Interviewer: The target is an SV2A/B/C luminal domain-containing protein from Planctomycetota.

Target sequence: MKTEKNQKKTIYIRDTLSDMALAGEDFSGKRLIESHIQSVRFEEGRFRYLRAQDSKFQNVSFDHALCEGGFYLDCKWEKVMIQDALFTSNHFSGCTIAKTTAKLSSFGFSTFHKCQLRGSSFSEVAFSGSFWHDCLFEREDYFFVRFPFSTFIDTRFVECRLQKAIFRAAIFIRCSFEKCTLDEAVFHKAHFVDTKWVDTDINQAANRDEVRYD

Starting minibinder sequence: MPKELRITLERKLENLQDADSDDDREEVKEVLREFIRKNAEYRDEIEKIFKKYGLDGVFEELS

The two are predicted to dock like this:
């Protein structure tokens, strides 16, 4: 198992990192272009200002990682494992996040544009102040996932389980919830603008006080 | 600026005025700080909207 290598390389182009334990490594400021990260553990790693494009992360662990200010363009995440990690102020554009598990983690102030999240399981994850444009959540299984003060535009939730999800003061513009379960979800002070509910009963929510509909 | 951004901004300014706690107030301020930074091309219009809500002092603090 390769570990503790000098990380002098700053740009990875059409490269593959496979079957590695890179615990405690600092990938801050590095660039990944058309690269594959497979079966790699980045526990306690630092990934501030990572720039990734056209790259795939498969069977990767970010447990206890610090991932501030990253930029991910047209990347694929599959079977990524995230626990006790900070992904604050990241930008994801054109990305697919599939079959990923996340727990006790934060994506505060992160932005997502044209992203697809599918078949993932999140528990006690915060997306405080996050921004979502033209995204799709499909068959996501959330428990106590929080989106306070978040904004969703042209975004769809399809067949999602949003148990005890928190959307306090969130704004939804031209969004839809289709075949979702909302048991004990919170929409206190949420604002829905031109948003559709299809086979989804918002009355299942625990708190809809001060909700605004336009 | 785009209508969606205006709706977002005005709603967050209302949330700041109606904040239920100091924690909520500080969280909304951080959201607004990021909004200003990410939408710097509309800075003059954003400042004008803050003034409309009587929050020009807050705009100076956050920008």
């Amino acid at each position: 198992m390769k570990t503790e290598k000098n990380q002098k390389k700053t740009i990875y182009i059409r490269d593959t990192l496979s079957d590695m334990a890179l615990a405690g490594e600092d990938f801050s400021g590095k660039r990944l272009i058309e690269s594959h990260i497979q079966s790699v553990r980045f526990e306690e790693g630092r990934f501030r200002y990572l720039r990734a494009q056209d790259s795939k992360f498969q069977n990767v662990s970010f447990d206890h990682a610090l991932c501030e200010g990253g930029f991910y363009l047209d990347c694929k995440w599959e079977k990524v494992m995230i626990q006790d990690a900070l992904f604050t102020s990241n930008h994801f554009s054109g990305c697919t996040i599939a079959k990923t598990t996340a727990k006790l983690s934060s994506f505060g102030f992160s932005t997502f544009h044209k992203c697809q999240l599918r078949g993932s399981s999140f528990s006690e994850v915060a997306f405080s102040g996050s921004f979502w444009h033209d995204c799709l959540f499909e068959r996501e299984d959330y428990f106590f996932v929080r989106f306070p003060f978040s904004t969703f535009i042209d975004t769809r939730f399809v067949e999602c389980r949003l148990q005890k999800a928190i959307f306090r003061a969130a704004i939804f513009i031209r969004c839809s919830f289709e075949k979702c379960t909302l048991d004990e979800a919170v929409f206190h002070k949420a604002h829905f603008v031109d948003t559709k509910w299809v086979d989804t009963d918002i009355n299942q929510a625990a708190n809809r006080d001060e909700v605004r509909y336009d | 600026m785009p209508k969606e951004l205006r709706i977002t901004l005005e709603r967050k300014l209302e949330n700041l005025q109606d904040a239920d706690s100091d924690d909520d107030r500080e969280e909304v301020k951080e959201v607004l700080r990021e909004f200003i930074r990410k939408n710097a091309e509309y800075r003059d219009e954003i400042e004008k909207i803050f003034k409309k809500y009587g929050l020009d002092g807050v705009f100076e603090e956050l920008s």

Designer: All the structures and binding effects here are computed, not measured, and may be mistaken.

Interviewer: Would a variant with the binder changes D20→W and K38→S bind more weakly than the starting design, or more strongly?

Designer: More weakly, by prediction, so neither change stays. In a binder loop, D20 forms salt bridges with the target's R168 and K189, whereas tryptophan just rests against them and F149. On helix 2, serine loses the hydrogen bond from K38 to the backbone of target F109, plus its contact with T111. Either loss could be responsible.

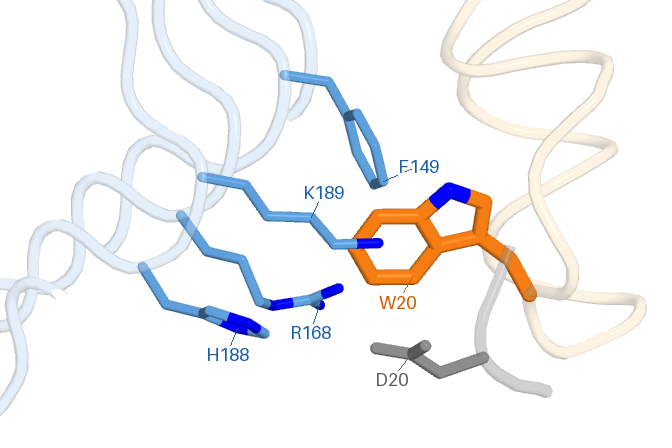
D20→W, with the old side chain gray, the new one orange, and target residues F149, R168, H188 and K189 blue. Each close-up shows one of several predicted models, with close polar atoms joined by dashes; a bond that most other predictions lack is treated as absent in the text.

Interviewer: Characterise the effect of T8→Y with D18→W.

Designer: Very unfavourable in the prediction, and both are dropped. On helix 1, T8 lies against the target's T151 and I171, while D18 makes a backbone hydrogen bond to target K189. The variant cannot be placed reliably on the target, so crowding by the large rings is only a guess.

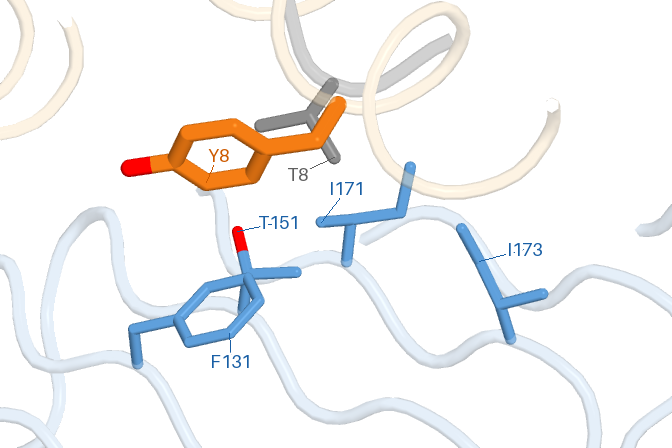
T8→Y beside target residues F131, T151, I171 and I173.

Interviewer: What happens to binding with E4→D and K12→F?

Designer: It is predicted to improve, making this the best design so far. The shorter acid at position 4 keeps the salt bridge to target R174 and still touches I153 and I173. Further along helix 1, K12 only grazes the target, whereas phenylalanine settles against its F149 and I171. Covering those hydrophobic side chains plausibly helps, though either change could supply the gain.

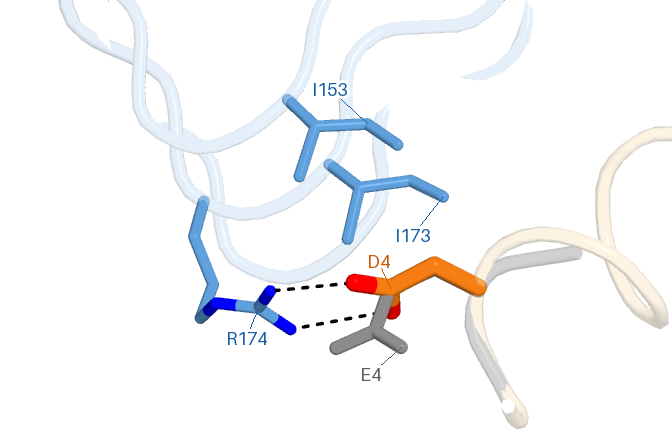
E4→D with target residues I153, I173 and R174.

Interviewer: Is that binder improved by F12→D and E34→L?

Designer: It appears not; modelled binding worsens, and both are set aside. Aspartate gives up the ring's contacts with target F149 and I171, a greasy patch that probably suits a short acid poorly. On helix 2, leucine touches target F109 just as glutamate does, but it may still share the blame.

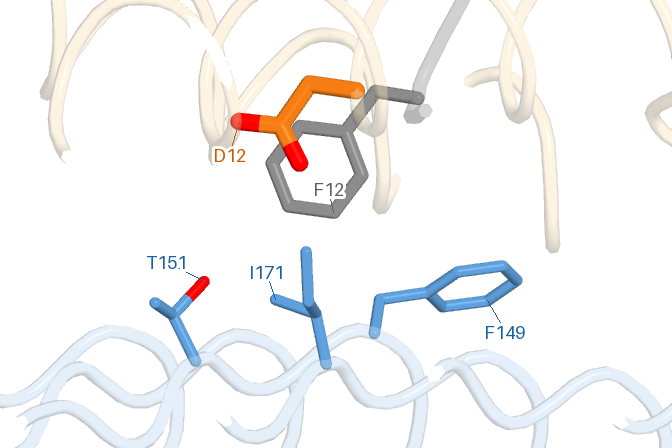
F12→D near target residues F149, T151 and I171.

Interviewer: Do I7→F and E34→N make it a weaker binder?

Designer: Not weaker; it is predicted to be stronger, and both join the best design so far. On helix 1, I7 reaches only target I173, while phenylalanine spreads across I171, I173, H191 and V193. A broad ring seems suited to this largely hydrophobic face of the strands. N34 keeps the contact with target F109, and its contribution cannot be separated out.

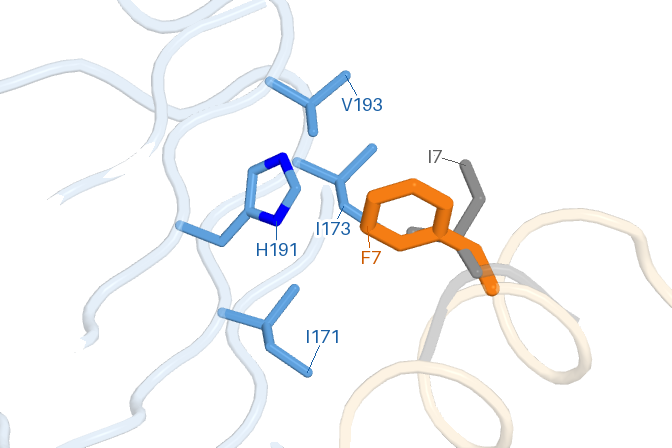
I7→F with target residues I171, I173, H191 and V193.

Interviewer: Would D4→F with D24→A bind more weakly or more strongly than the best design so far?

Designer: Far more weakly, the prediction says, so both aspartates stay. F4 meets the target's F131 and I153 but forfeits the salt bridge to R174. On helix 2, alanine loses the bridge from D24 to target R168. The new hydrophobic contact apparently cannot make up for the lost charge pairs.

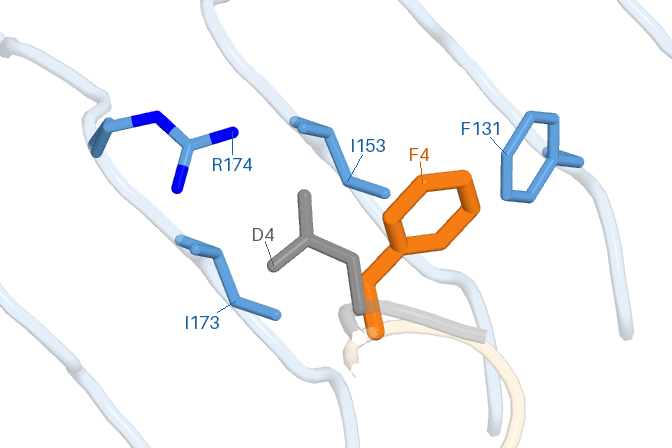
D4→F among target residues F131, I153, I173 and R174.

Interviewer: How would you characterise F7→W together with R11→L?

Designer: As strongly unfavourable for predicted binding; neither is kept. F7 and R11 sit a helical turn apart, both against the target's I171 and H191. No dependable bound arrangement emerges for the variant. Tryptophan may be too bulky, or leucine a poor substitute for a long polar side chain.

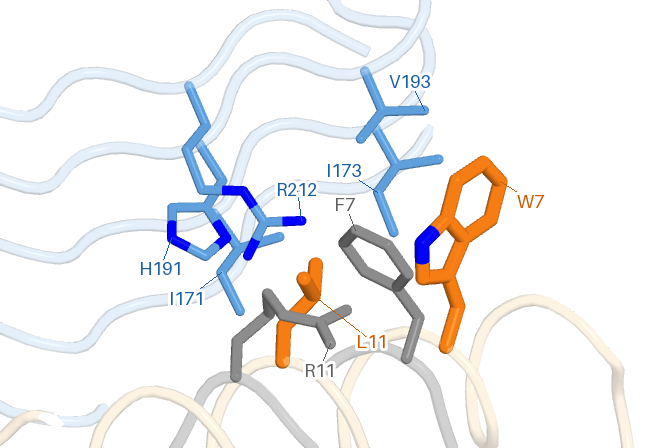
F7→W and R11→L with target residues I171, I173, H191, V193 and R212.

Interviewer: What happens if we go with F12→Y and V31→F?

Designer: Computed binding gets much weaker, so we keep F12 and V31. Tyrosine hydrogen-bonds to the backbone of target F149 but leaves I171. On helix 2, V31 touches target F149, and phenylalanine also reaches F109, S128 and G129. Meanwhile, binder D20 and D24 lose their salt bridges to target K189 and R168, suggesting that the added bulk shifts how the binder sits.

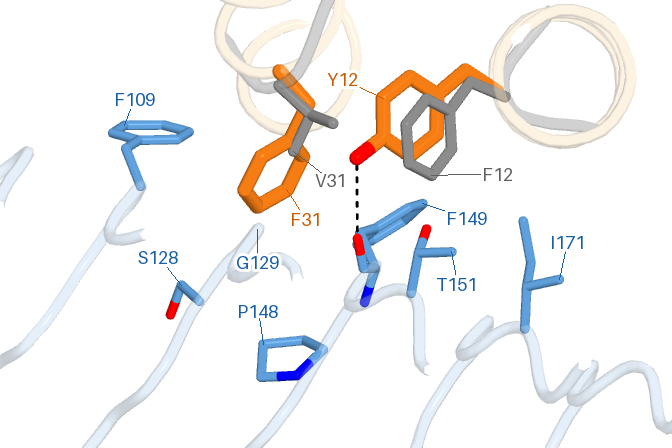
V31→F and F12→Y with target residues including F109, S128, G129, F149 and I171.

Interviewer: Is the binder improved by R11→H and E30→K?

Designer: It appears not; predicted binding is about the same, and neither is adopted. Histidine keeps the contacts with target I171 and H191, hydrogen-bonds to the backbone of A169, and removes a positive charge near R212. However, binder F7 slips off target I171 and H191, perhaps cancelling the benefit. Position 30 touches target F109 with either charge.

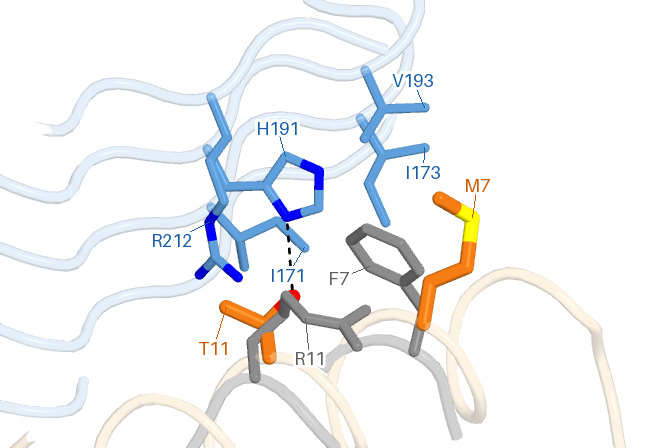
R11→H with target residues including A169, I171, H191 and R212.

Interviewer: Tell me whether T8→V and D24→E weaken binding.

Designer: They strengthen it in the prediction, and this becomes the best design so far. Valine touches the target's T151 and I171 as threonine does, but swaps a hydroxyl for a methyl, which may suit that spot without adding bulk. The longer acid at position 24 pairs with target K189 instead of R168. Either change, or both, could account for the improvement.

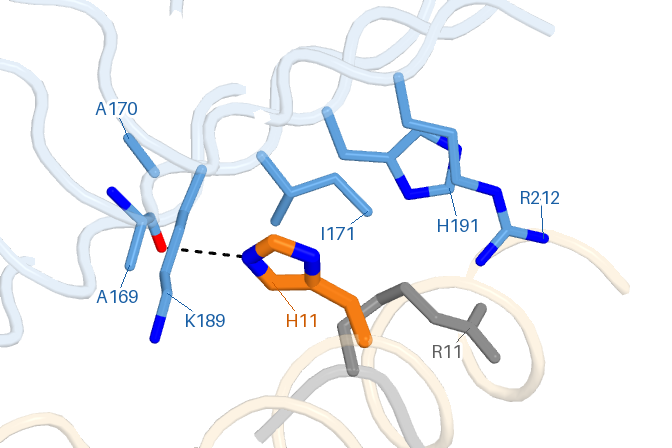

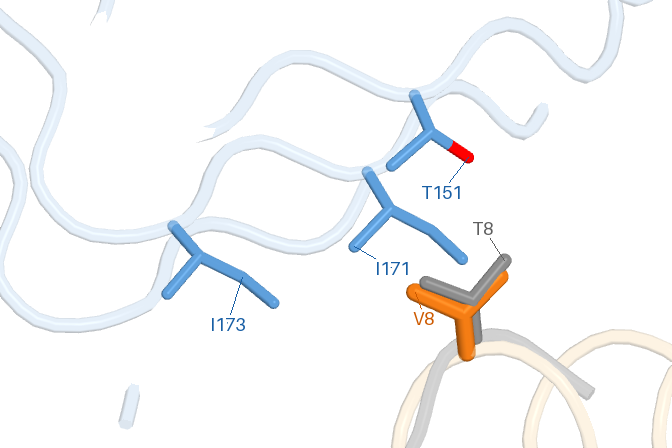

T8→V beside target residues T151, I171 and I173.

Interviewer: Would the variant with N15→G and V31→R bind more weakly or more strongly?

Designer: Much more weakly, as modelled, so it is discarded. Binder N15 and V31 both lean on target F149, and the variant has no trustworthy placement. Glycine may loosen helix 1, while arginine would bring a long, charged side chain to a place occupied by a small hydrophobic one.

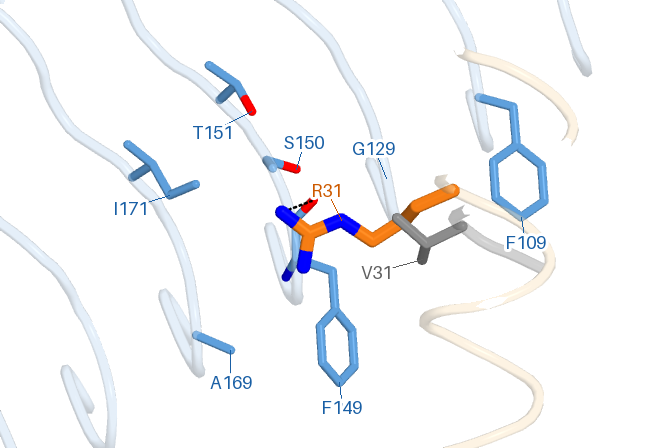
V31→R with target residues including F109, G129, F149 and T151.

Interviewer: Describe the effect of D4→S with E27→F.

Designer: Unfavourable: binding is expected to suffer, so both acids remain. Serine loses the salt bridge to target R174 and only brushes I153 and I173. On helix 2, F27 lies against the target's F109, S128 and F149, but cannot pair with R168 as glutamate does. Binder F12 and V31 also lose touch with target F149, so both charge pairing and fit may be involved.

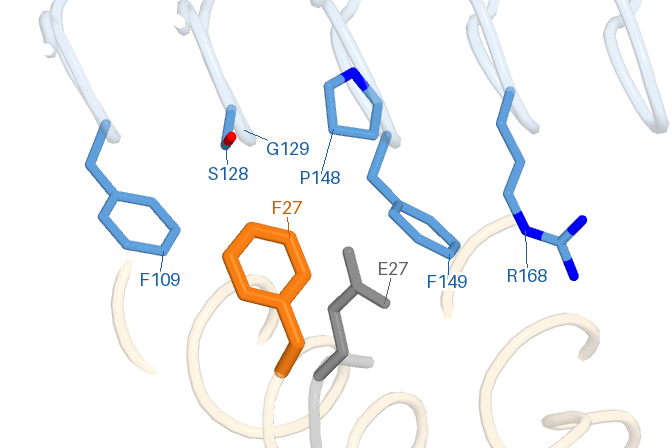
E27→F with target residues including F109, S128, F149 and R168.

Interviewer: What do V28→I and I49→V do to binding?

Designer: Nothing really; the prediction is roughly unchanged, and they are not carried forward. Isoleucine at 28 meets target F149 as valine does, so the extra carbon seems tolerated. Position 49, on helix 3, has no lasting contact with the target in either form.

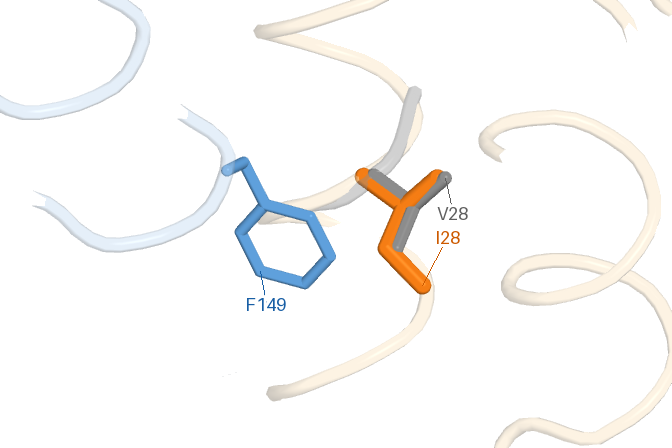
V28→I next to target residue F149.

Interviewer: Do D22→E and N34→Q improve the binder?

Designer: Apparently not; computed binding stays about level, and the best design so far stands. Each change lengthens a helix 2 side chain while preserving its chemistry. Neither acid at 22 engages the target steadily, and either amide at 34 rests on target F109.

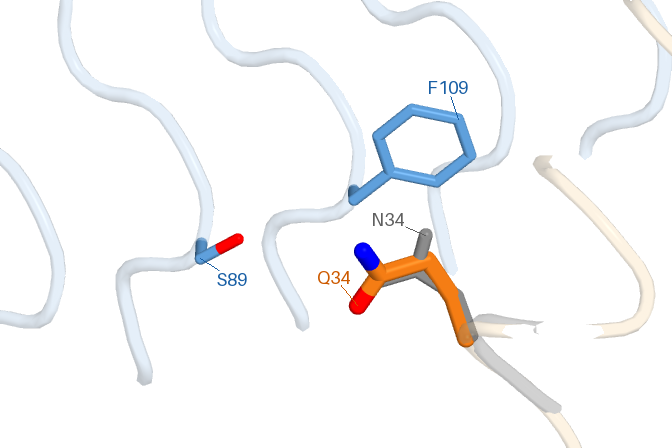
N34→Q with target residues S89 and F109.

Interviewer: Is it a weaker binder with E41→Q and Y53→F?

Designer: Not weaker, just about equivalent by prediction, so neither is taken up. Position 41 is in a binder loop and 53 is on helix 3. Neither holds a contact with the target before or after, which probably explains why removing a charge and a hydroxyl matters so little.

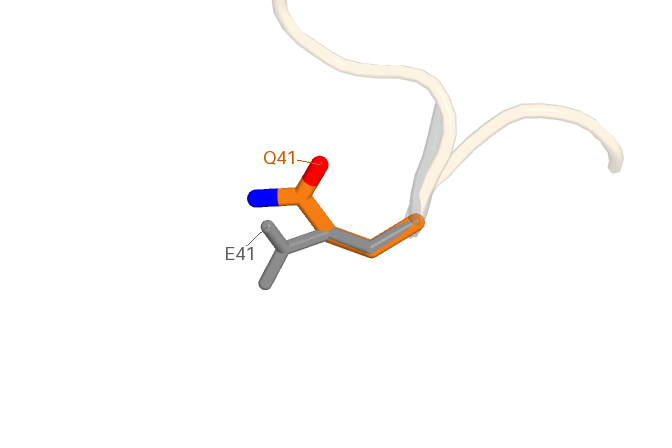
E41→Q, with no target residue near enough to be drawn.

Interviewer: Would R11→K with V28→M make binding weaker or stronger?

Designer: Weaker, according to the prediction, so R11 and V28 stay. Like arginine, lysine touches the target's I171 and H191 and puts a positive charge near R212. Methionine keeps the contact with target F149, but binder F12 and N15 lose theirs. The longer side chain at 28 might disturb its neighbours, though the changed residues' own contacts don't explain the result.

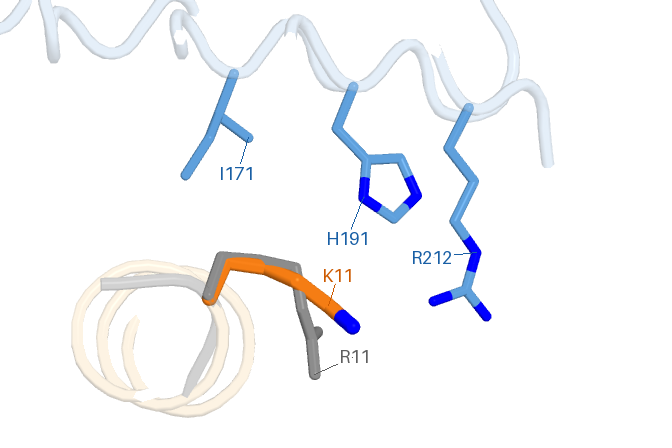
R11→K with target residues I171, H191 and R212.

Interviewer: Characterise the effect of F12→T and D20→K.

Designer: Neutral: modelled binding is essentially unaltered, and neither is retained. Threonine loses the ring's contact with target F149 and only skims I171. D20 hardly reaches target K189 in the best design so far, so little may be lost when lysine makes no stable contact. Elsewhere, binder E24 moves from target K189 to R168 and F149, and binder E27 trades target R168 for a hydrogen bond to S128. That rearrangement may compensate, and F12 appears not to be indispensable.

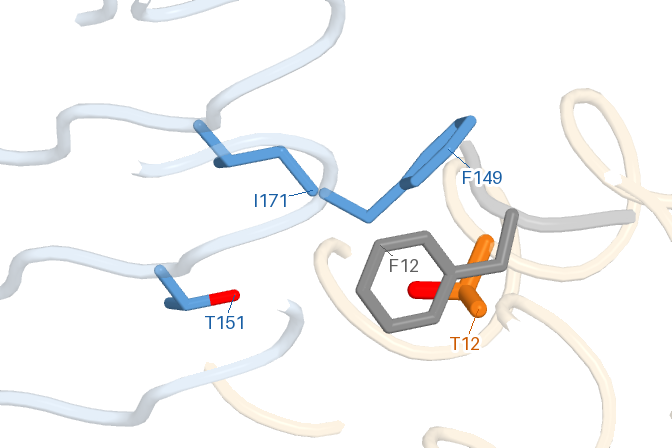
F12→T near target residues F149, T151 and I171.

Interviewer: Which design is best overall?

Designer: The one carrying E4→D, I7→F, T8→V, K12→F, D24→E and E34→N. It is predicted to bind far better than the start, with a confidently modelled interface.

Its sequence is: MPKDLRFVLERFLENLQDADSDDEREEVKEVLRNFIRKNAEYRDEIEKIFKKYGLDGVFEELS

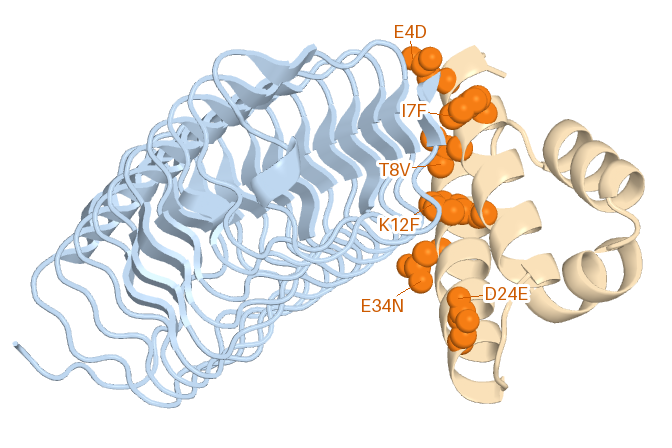
The final complex, with the target pale blue, the binder pale orange, and side chains that differ from the start as orange spheres.

Interviewer: What does this target want from a binder?

Designer: The predictions favor a hydrophobic centre bordered by acids, although the changes come in pairs, so individual preferences are inferred. On helix 1, they favor phenylalanine at 7 over the target's I171, H191 and V193, and a compact valine at 8 against its T151 and I171. Arginine or histidine serves at 11. Target F149 is surrounded by binder F12, N15, E27, V28 and V31, with threonine tolerated at 12 and isoleucine at 28.

Around that centre, binder acids at 4, 14, 24 and 27 pair with target R174, R212, K189 and R168, respectively. Target F109 accepts either amide at binder position 34 and takes a backbone hydrogen bond from binder K38.

The predictions argue against trading the acids at 4, 24 and 27 for uncharged residues, putting large side chains at 8 or 31, or replacing F7 and R11 together. They favor side chains that fit while preserving the surrounding salt bridges over bigger ones that simply touch more of the target.